Client: A tryptophan sits on one of the helices at this site. The target is a DUF1311 domain-containing protein from Silanimonas sp., with this sequence: MVRILVPLLLCAAFAPGSTSASDRQFTSCMHRAGGITLEMLNCIGQAQERAEARLATTLSKAIGSLSPSRHDSLGDAQRAWLAYRRAHCGFLADPEGGTSASLVSADCWLSLTQERVAFLDTLVDHSTVLLR

The binder is a nanobody, numbered sequentially rather than by an antibody scheme, and it starts as: QVQLVESGGGLVQAGGSLRLSCAASGRTSNIRYMGWFRQAPGKERDIVAAIFRGPPVTYYADSVKGRFTISRDNAKNTVYLQMNSLKPEDTAVYYCNAGVRPSGSDEQYDSWGQGTQVTVSS

This is the structural model for those sequences.
């Protein structure tokens, strides 16, 4: 509840995060979960699905914004990042860490995915490329 | 439209093992998580274990952690519960559960199996 809010406000102030319908859906879902681990994991899962869809779309747009000579390098970076996400968040799923370990791992997956989307979006360019 | 079929329950002595299976059919791509609940006589149905599609995490009730293992065979759309070091207090009807979100829907509902009896004698 309160402890996460304080760090999130500080992170939001310095990170170009999304304050979107997806963020509102996630926050509302977590509120309804009322601290019940299984319900919170379900909320994170739904948010992860939305983030994966954004990841796929943003990656496609980034590729379309880059010359073909850059495509292999971006693909390599993406594959490495996918492997990193799996390993890092898997490490946080400490089997001896009780019910909170699963939440920490699931949150890691969501946070890293959202951060990756934000990075890939910088490659799409902020101009009206589709309108030129 | 997800159907769940359980198998593997039975009678076993304390300290023994059982493996429950739950095969999912129908629109299985709509399944977001699968899990096991149990209900002992006179008690409420309680979560035992769950496995999520994404993020790929597992959850265990404290009472079974270290003794039970949930796993998934993606090719068969089947979830297993390996129950080791069984105790009399594990005696219950075990239910397979799936969280299902139909394509194009914002709502998620639970689908349930018929239940399978596990009896652990001392």

How do they meet?

Consultant: Every structure and outcome here is a computer prediction, not a measurement. That tryptophan, target Trp109, meets the nanobody's CDR2 loop, which also lies across target Leu38 and Leu41. CDR1 and CDR3 reach the polar target residues Glu49 and Asn42.

Client: The first step is p.Ala50Thr + p.Gln108Leu. Ala50 in CDR2 grazes target Leu38, and Gln108 in CDR3 hydrogen-bonds to target Asn42. Improvement or regression?

Consultant: A large predicted regression, with no reliable bound arrangement. Leucine cannot make that hydrogen bond and threonine may crowd its surroundings, but the two effects cannot be separated. The starting design remains the running best.

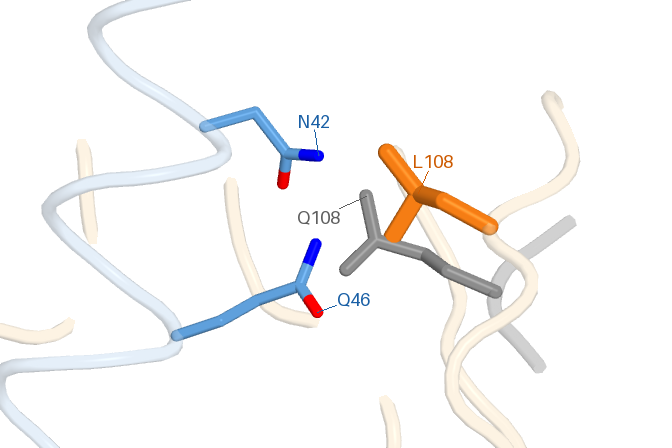
Position 108 with p.Gln108Leu, old side chain gray and new orange, beside target Asn42 and Gln46 in blue. In every panel, a dashed line is a polar contact in that particular model; a bond that most other predictions lack is treated as absent in the text.

Client: Val57 in CDR2 rests against target Ser105 and Ala106. What's the likely effect of p.Val57Ile?

Consultant: Likely a loss in binding. Isoleucine keeps both contacts and adds target Ser102, while binder Pro55 loses target Ile44. The extra carbon may nudge a loop that already fits closely.

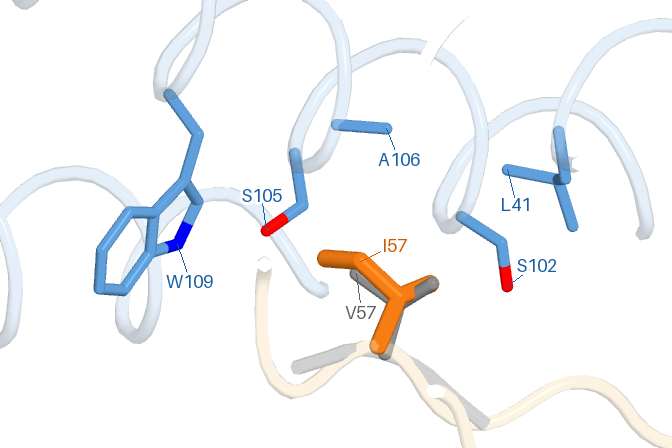
The p.Val57Ile site with target Leu41, Ser102, Ser105, Ala106 and Trp109.

Client: Gly54 in CDR2 just brushes target Gly45 and Gln48. How does p.Gly54Ala affect the bound state?

Consultant: It is predicted to be stabilised, so this becomes the running best. Alanine's contacts are equally faint. Elsewhere, binder Lys65 gains a hydrogen bond to the backbone of target Gly97, and Pro55 loses target Ile44. Alanine may help by restricting the loop's flexibility.

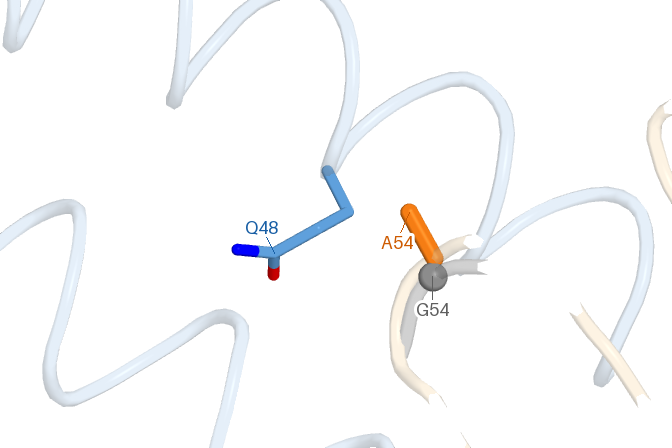
The p.Gly54Ala site beside target Gln48.

Client: Take p.Asn30Gly + p.Met34Val + p.Pro55Ile. The first two, in CDR1, have no lasting target contact, while Pro55 in CDR2 lies against target Gln48, Ala106 and Trp109. Better or worse than the running best?

Consultant: A predicted improvement, and all three carry forward. Positions 30 and 34 stay out of contact, and Ile55 trades target Ala106 for Gly45. Ala54 settles against target Gln48 and Glu49, and Gln108 moves its hydrogen bond from target Asn42 to Gln46. Binder Arg32 and Phe52 lose packing on target Glu49 and Leu38, respectively. The loop may sit better, though no single substitution can take the credit.

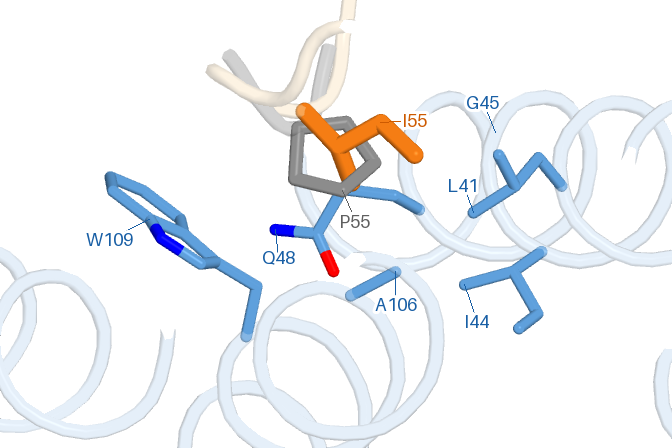
The p.Pro55Ile site among target Leu41, Ile44, Gly45, Gln48, Ala106 and Trp109.

Client: What should I expect from p.Ala50Thr + p.Phe52Tyr + p.Thr58Phe, all in CDR2? Ala50 grazes target Leu38, Phe52 covers target Leu41 and Asn42, and Thr58 has a backbone hydrogen bond to target Ser102.

Consultant: Likely a large loss in binding, with no dependable placement on the target. All three side chains grow, which may overcrowd the loop. Both variants carrying Thr50 lack a reliable pose, making it suspect, but neither isolates it.

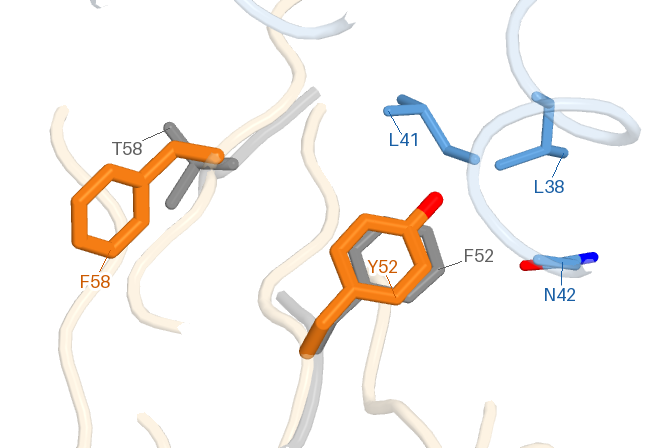
The p.Phe52Tyr and p.Thr58Phe sites with target Leu38, Leu41 and Asn42.

Client: Tyr33 in CDR1 leans on target Asn42, and Thr58 has that bond to target Ser102. What does p.Tyr33Phe + p.Thr58Ser do to the bound state?

Consultant: It is destabilised in the prediction. Both contacts survive, so they don't explain the drop. The lost hydroxyl or methyl might help shape the nanobody's own loops.

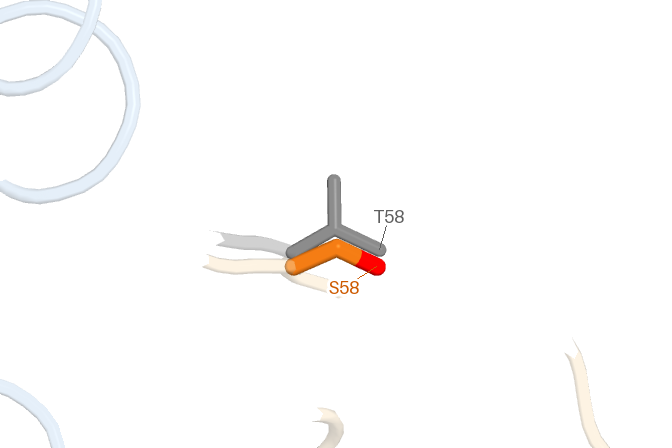
The p.Thr58Ser site, with no target residue near enough to draw.

Client: Pro56 in CDR2 sits against target Trp109. Is p.Pro56Ile an improvement or a regression?

Consultant: A large predicted regression, although isoleucine still touches the tryptophan. Proline restrains the backbone and its ring can lie snugly on an aromatic face, so hydrophobicity alone is probably not enough here.

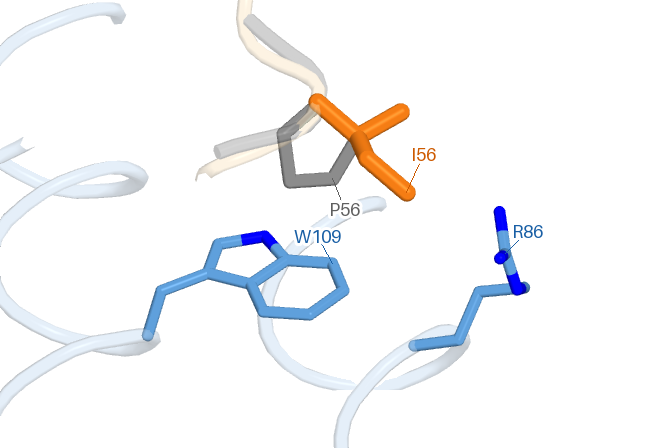
The p.Pro56Ile site with target Arg86 and Trp109.

Client: What's the likely effect of p.Tyr33Phe + p.Tyr59Trp + p.Asp106Pro? Tyr33 touches target Asn42, Tyr59 in CDR2 spans target Thr37, Leu38, Leu41 and Thr99, and Asp106 in CDR3 skims target Gln25.

Consultant: Likely a loss in binding. Phe33 hardly reaches Asn42, Trp59 gives up Thr99, and Pro106 has no persistent contact. Gln108 also loses its bond to target Gln46. Several small losses may be adding up.

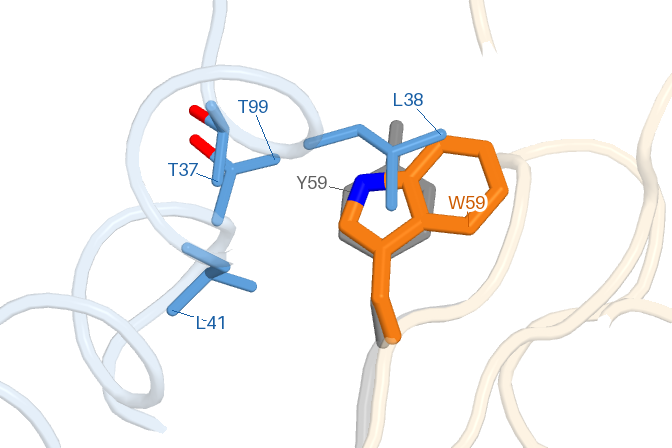
The p.Tyr59Trp site with target Thr37, Leu38, Leu41 and Thr99.

Client: Phe52 covers target Leu41 and Asn42, and Arg101 in CDR3 now only brushes target Glu49. How would you characterise the bound state with p.Phe52Leu + p.Arg101His?

Consultant: Strongly destabilised, as modelled. Leu52 keeps only Leu41, and His101 grazes target Gln46. Ile55 trades target Gly45 for Ala106, while Arg32 and Tyr33 pick up target Glu49 and Leu38, respectively. Leucine probably covers the helix less well than a ring, though losing arginine near an acid may contribute.

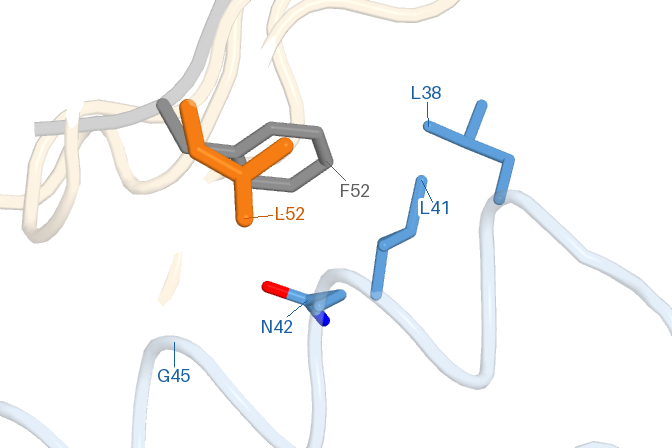
The p.Phe52Leu site with target Leu38, Leu41, Asn42 and Gly45.

Client: Gln108 hydrogen-bonds to target Gln46. Does p.Gln108Glu rank above or below the running best?

Consultant: Below, so a predicted regression. The hydrogen bond persists, but a neutral amide becomes a negative charge, which may be unwelcome near target Glu49.

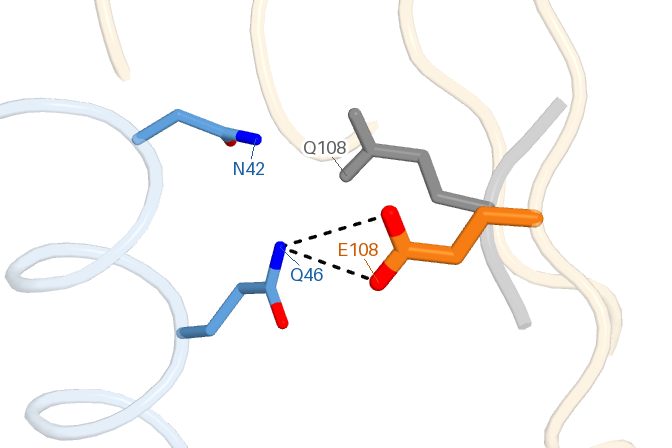
The p.Gln108Glu site with target Asn42 and Gln46.

Client: And the likely effect of p.Tyr33Glu + p.Tyr59Phe? Tyr33 rests on target Asn42, and Tyr59 on target Thr37, Leu38, Leu41 and Thr99.

Consultant: Likely a loss in binding. Glu33 makes only glancing contact with Asn42, and Phe59 loses Thr99. The missing ring at 33 or the missing hydroxyl at 59 could be responsible.

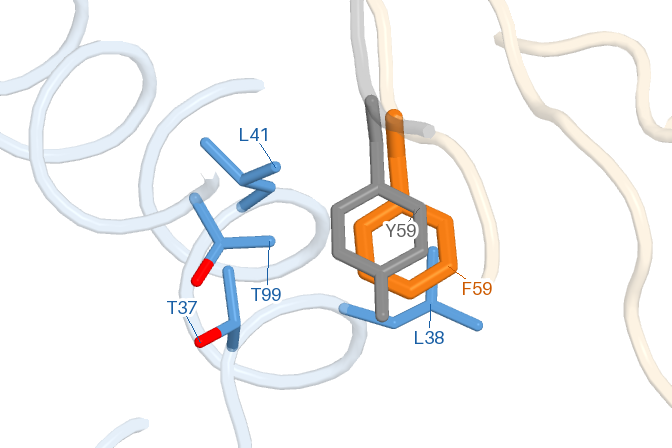
The p.Tyr59Phe site with target Thr37, Leu38, Leu41 and Thr99.

Client: With Tyr59 on that same patch, what does p.Tyr59Arg alone do to the bound state?

Consultant: It is predicted to be greatly destabilised. Arginine keeps target Thr37 and Leu41 but loses Leu38 and Thr99. Tyr33 and Phe52 move onto Leu38, Phe52 leaves target Asn42, and both Arg32 and Gln108 lose their hold on target Gln46. A flexible, charged chain seems a poor cover for this largely nonpolar surface.

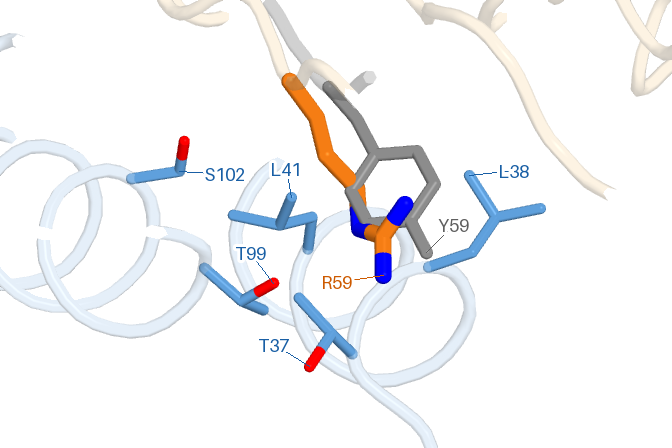
The p.Tyr59Arg site with target Thr37, Leu38, Leu41, Thr99 and Ser102.

Client: Is p.Gln108Tyr, at the residue that hydrogen-bonds to target Gln46, an improvement or a regression?

Consultant: A large predicted regression. Tyrosine lies against Gln46 without the hydrogen bond, and Arg32 loses its packing there. A new contact between Lys65 and target Gly98 doesn't compensate. This polar spot appears to suit an amide better than a bulky ring.

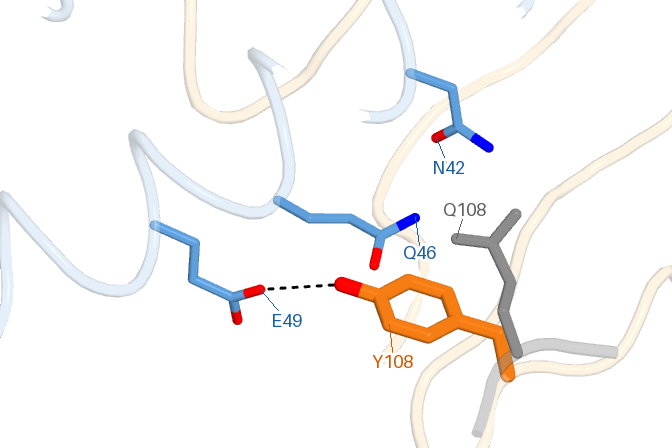
The p.Gln108Tyr site with target Asn42, Gln46 and Glu49.

Client: What would p.Tyr59Glu + p.Asp106Arg do? Tyr59 covers the patch around target Leu38, and Asp106 skims target Gln25.

Consultant: Likely a large loss in binding. Glu59 loses target Leu38 and Thr99 and hydrogen-bonds to target Ser102, while Thr58 loses its own bond to that serine. Arg106 still only skims Gln25, and binder Arg101 ends up near target Arg50, a like charge. Lost aromatic cover and repulsion could both contribute.

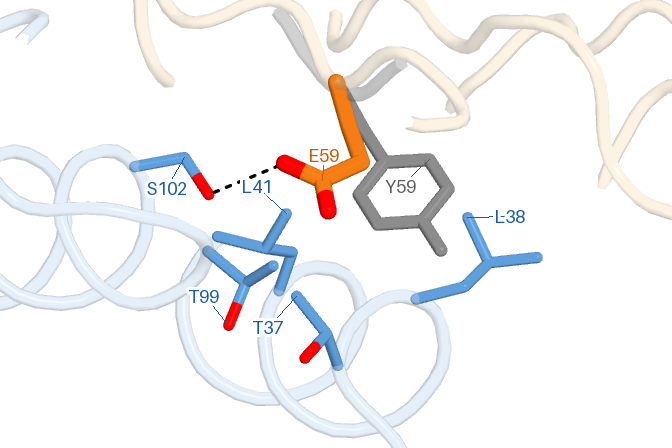
The p.Tyr59Glu site with target Thr37, Leu38, Leu41, Thr99 and Ser102.

Client: Ile55 touches target Gly45, Gln48 and Trp109, and Pro102 in CDR3 has no regular target contact. How does the bound state respond to p.Ile55Val + p.Pro102Arg?

Consultant: It is stabilised in the prediction, and both join the running best. Val55 exchanges target Gly45 for Ala106, and Arg102 stays out of contact. Phe52 regains target Leu38, and Arg32 packs against target Glu49 again as Ala54 leaves it. Valine may seat the loop better, but an indirect effect of Arg102 is possible.

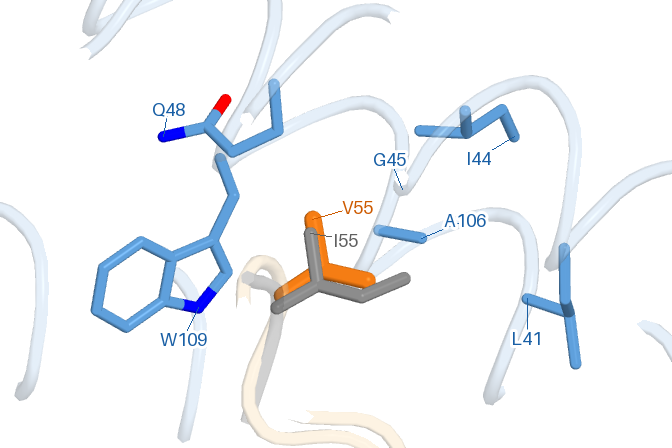
The p.Ile55Val site among target Leu41, Ile44, Gly45, Gln48, Ala106 and Trp109.

Client: In this running best, Thr58 bonds to target Ser102, Tyr59 covers target Thr37, Leu38 and Leu41, and Asp106 hydrogen-bonds to target Gln25. Is p.Thr58Pro + p.Tyr59Trp + p.Asp106Glu better or worse?

Consultant: A large predicted regression. Pro58 keeps the backbone bond, but Trp59 loses Thr37, and Glu106 gives up Gln25 and approaches target Glu49, where the acids probably repel. Gln108 loses its bond to target Gln46 as well. The blame cannot be apportioned.

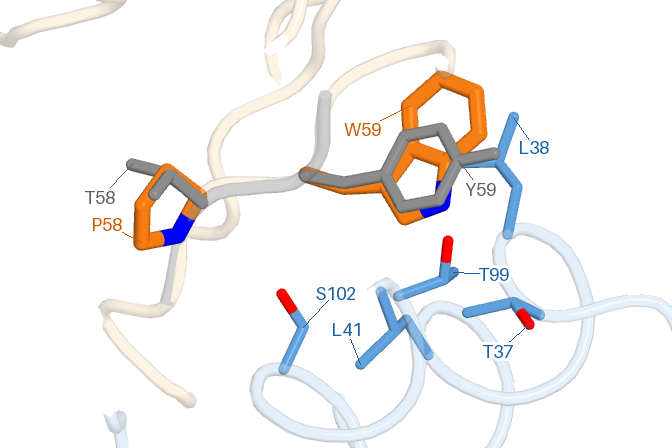
The p.Tyr59Trp and p.Thr58Pro sites with target Thr37, Leu38, Leu41, Thr99 and Ser102.

Client: Phe52 lies across target Leu38, Leu41 and Asn42, and Val57 against target Ser105 and Ala106. What's the likely effect of p.Phe52Gly + p.Val57Pro?

Consultant: Likely a large loss in binding, and no trustworthy complex emerges. Glycine removes a central ring and proline may distort the backbone, so either could unseat CDR2.

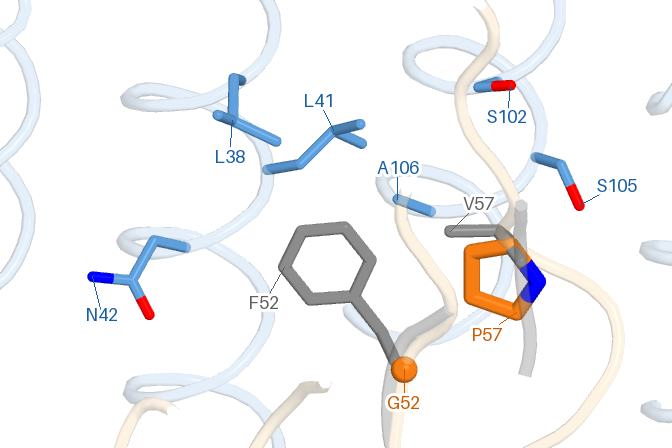
The p.Val57Pro and p.Phe52Gly variant laid onto the earlier design's pose, with target Leu38, Leu41, Asn42, Ser102, Ser105 and Ala106.

Client: How does p.Phe52Tyr + p.Tyr59Asp + p.Arg101Gln affect the bound state? Phe52 has those same contacts, Tyr59 covers target Thr37, Leu38 and Leu41, and Arg101 brushes target Glu49.

Consultant: It is predicted to be destabilised. Tyr52 keeps its packing and adds a hydrogen bond to the backbone of Leu38, and Gln101 still brushes Glu49. Asp59 loses Thr37 and Leu38 and bonds to target Ser102, while Thr58's bond there disappears. That echoes Glu59, so position 59 is the likelier cause, and Tyr52 may be tolerated.

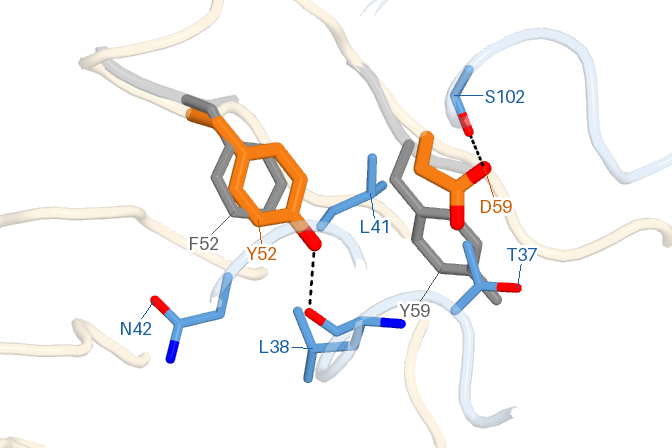
The p.Tyr59Asp and p.Phe52Tyr sites with target Thr37, Leu38, Leu41, Asn42 and Ser102.

Client: Which design comes out best overall?

Consultant: The one carrying p.Asn30Gly + p.Met34Val + p.Gly54Ala + p.Pro55Val + p.Pro102Arg. It is predicted to bind far better than the start, with a confidently modelled interface. Its sequence is: QVQLVESGGGLVQAGGSLRLSCAASGRTSGIRYVGWFRQAPGKERDIVAAIFRAVPVTYYADSVKGRFTISRDNAKNTVYLQMNSLKPEDTAVYYCNAGVRRSGSDEQYDSWGQGTQVTVSS

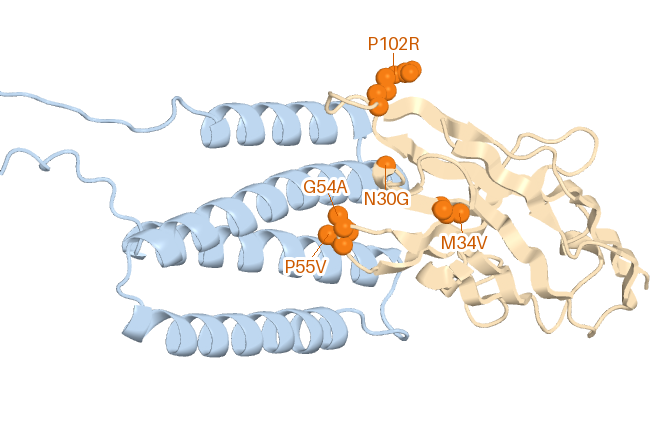
The whole final complex, target pale blue and binder pale orange, with side chains that differ from the start as orange spheres.

Client: So what does this target want from a binder?

Consultant: The predictions favor a closely fitted CDR2. Aromatic Phe52 and Tyr59 cover target Leu38 and Leu41, helped by framework Ile47 on Leu38. Compact Ala54, Val55, Pro56 and Val57 fit the surface formed by target Gln48, Ser105, Ala106 and Trp109, and Thr58 keeps a backbone hydrogen bond to target Ser102.

Around that core, they favor matched polar partners: Arg32 and Arg53 forming salt bridges with target Glu49, Tyr33 against target Asn42, Asp106 bonded to target Gln25, and a neutral Gln108 bonded to target Gln46.

They disfavor charge at binder position 59, isoleucine at 56 or 57, and an acid or bulky ring at 108. Enlarging Ala50 or removing the ring at 52 also looks risky, although those changes only appear in combinations.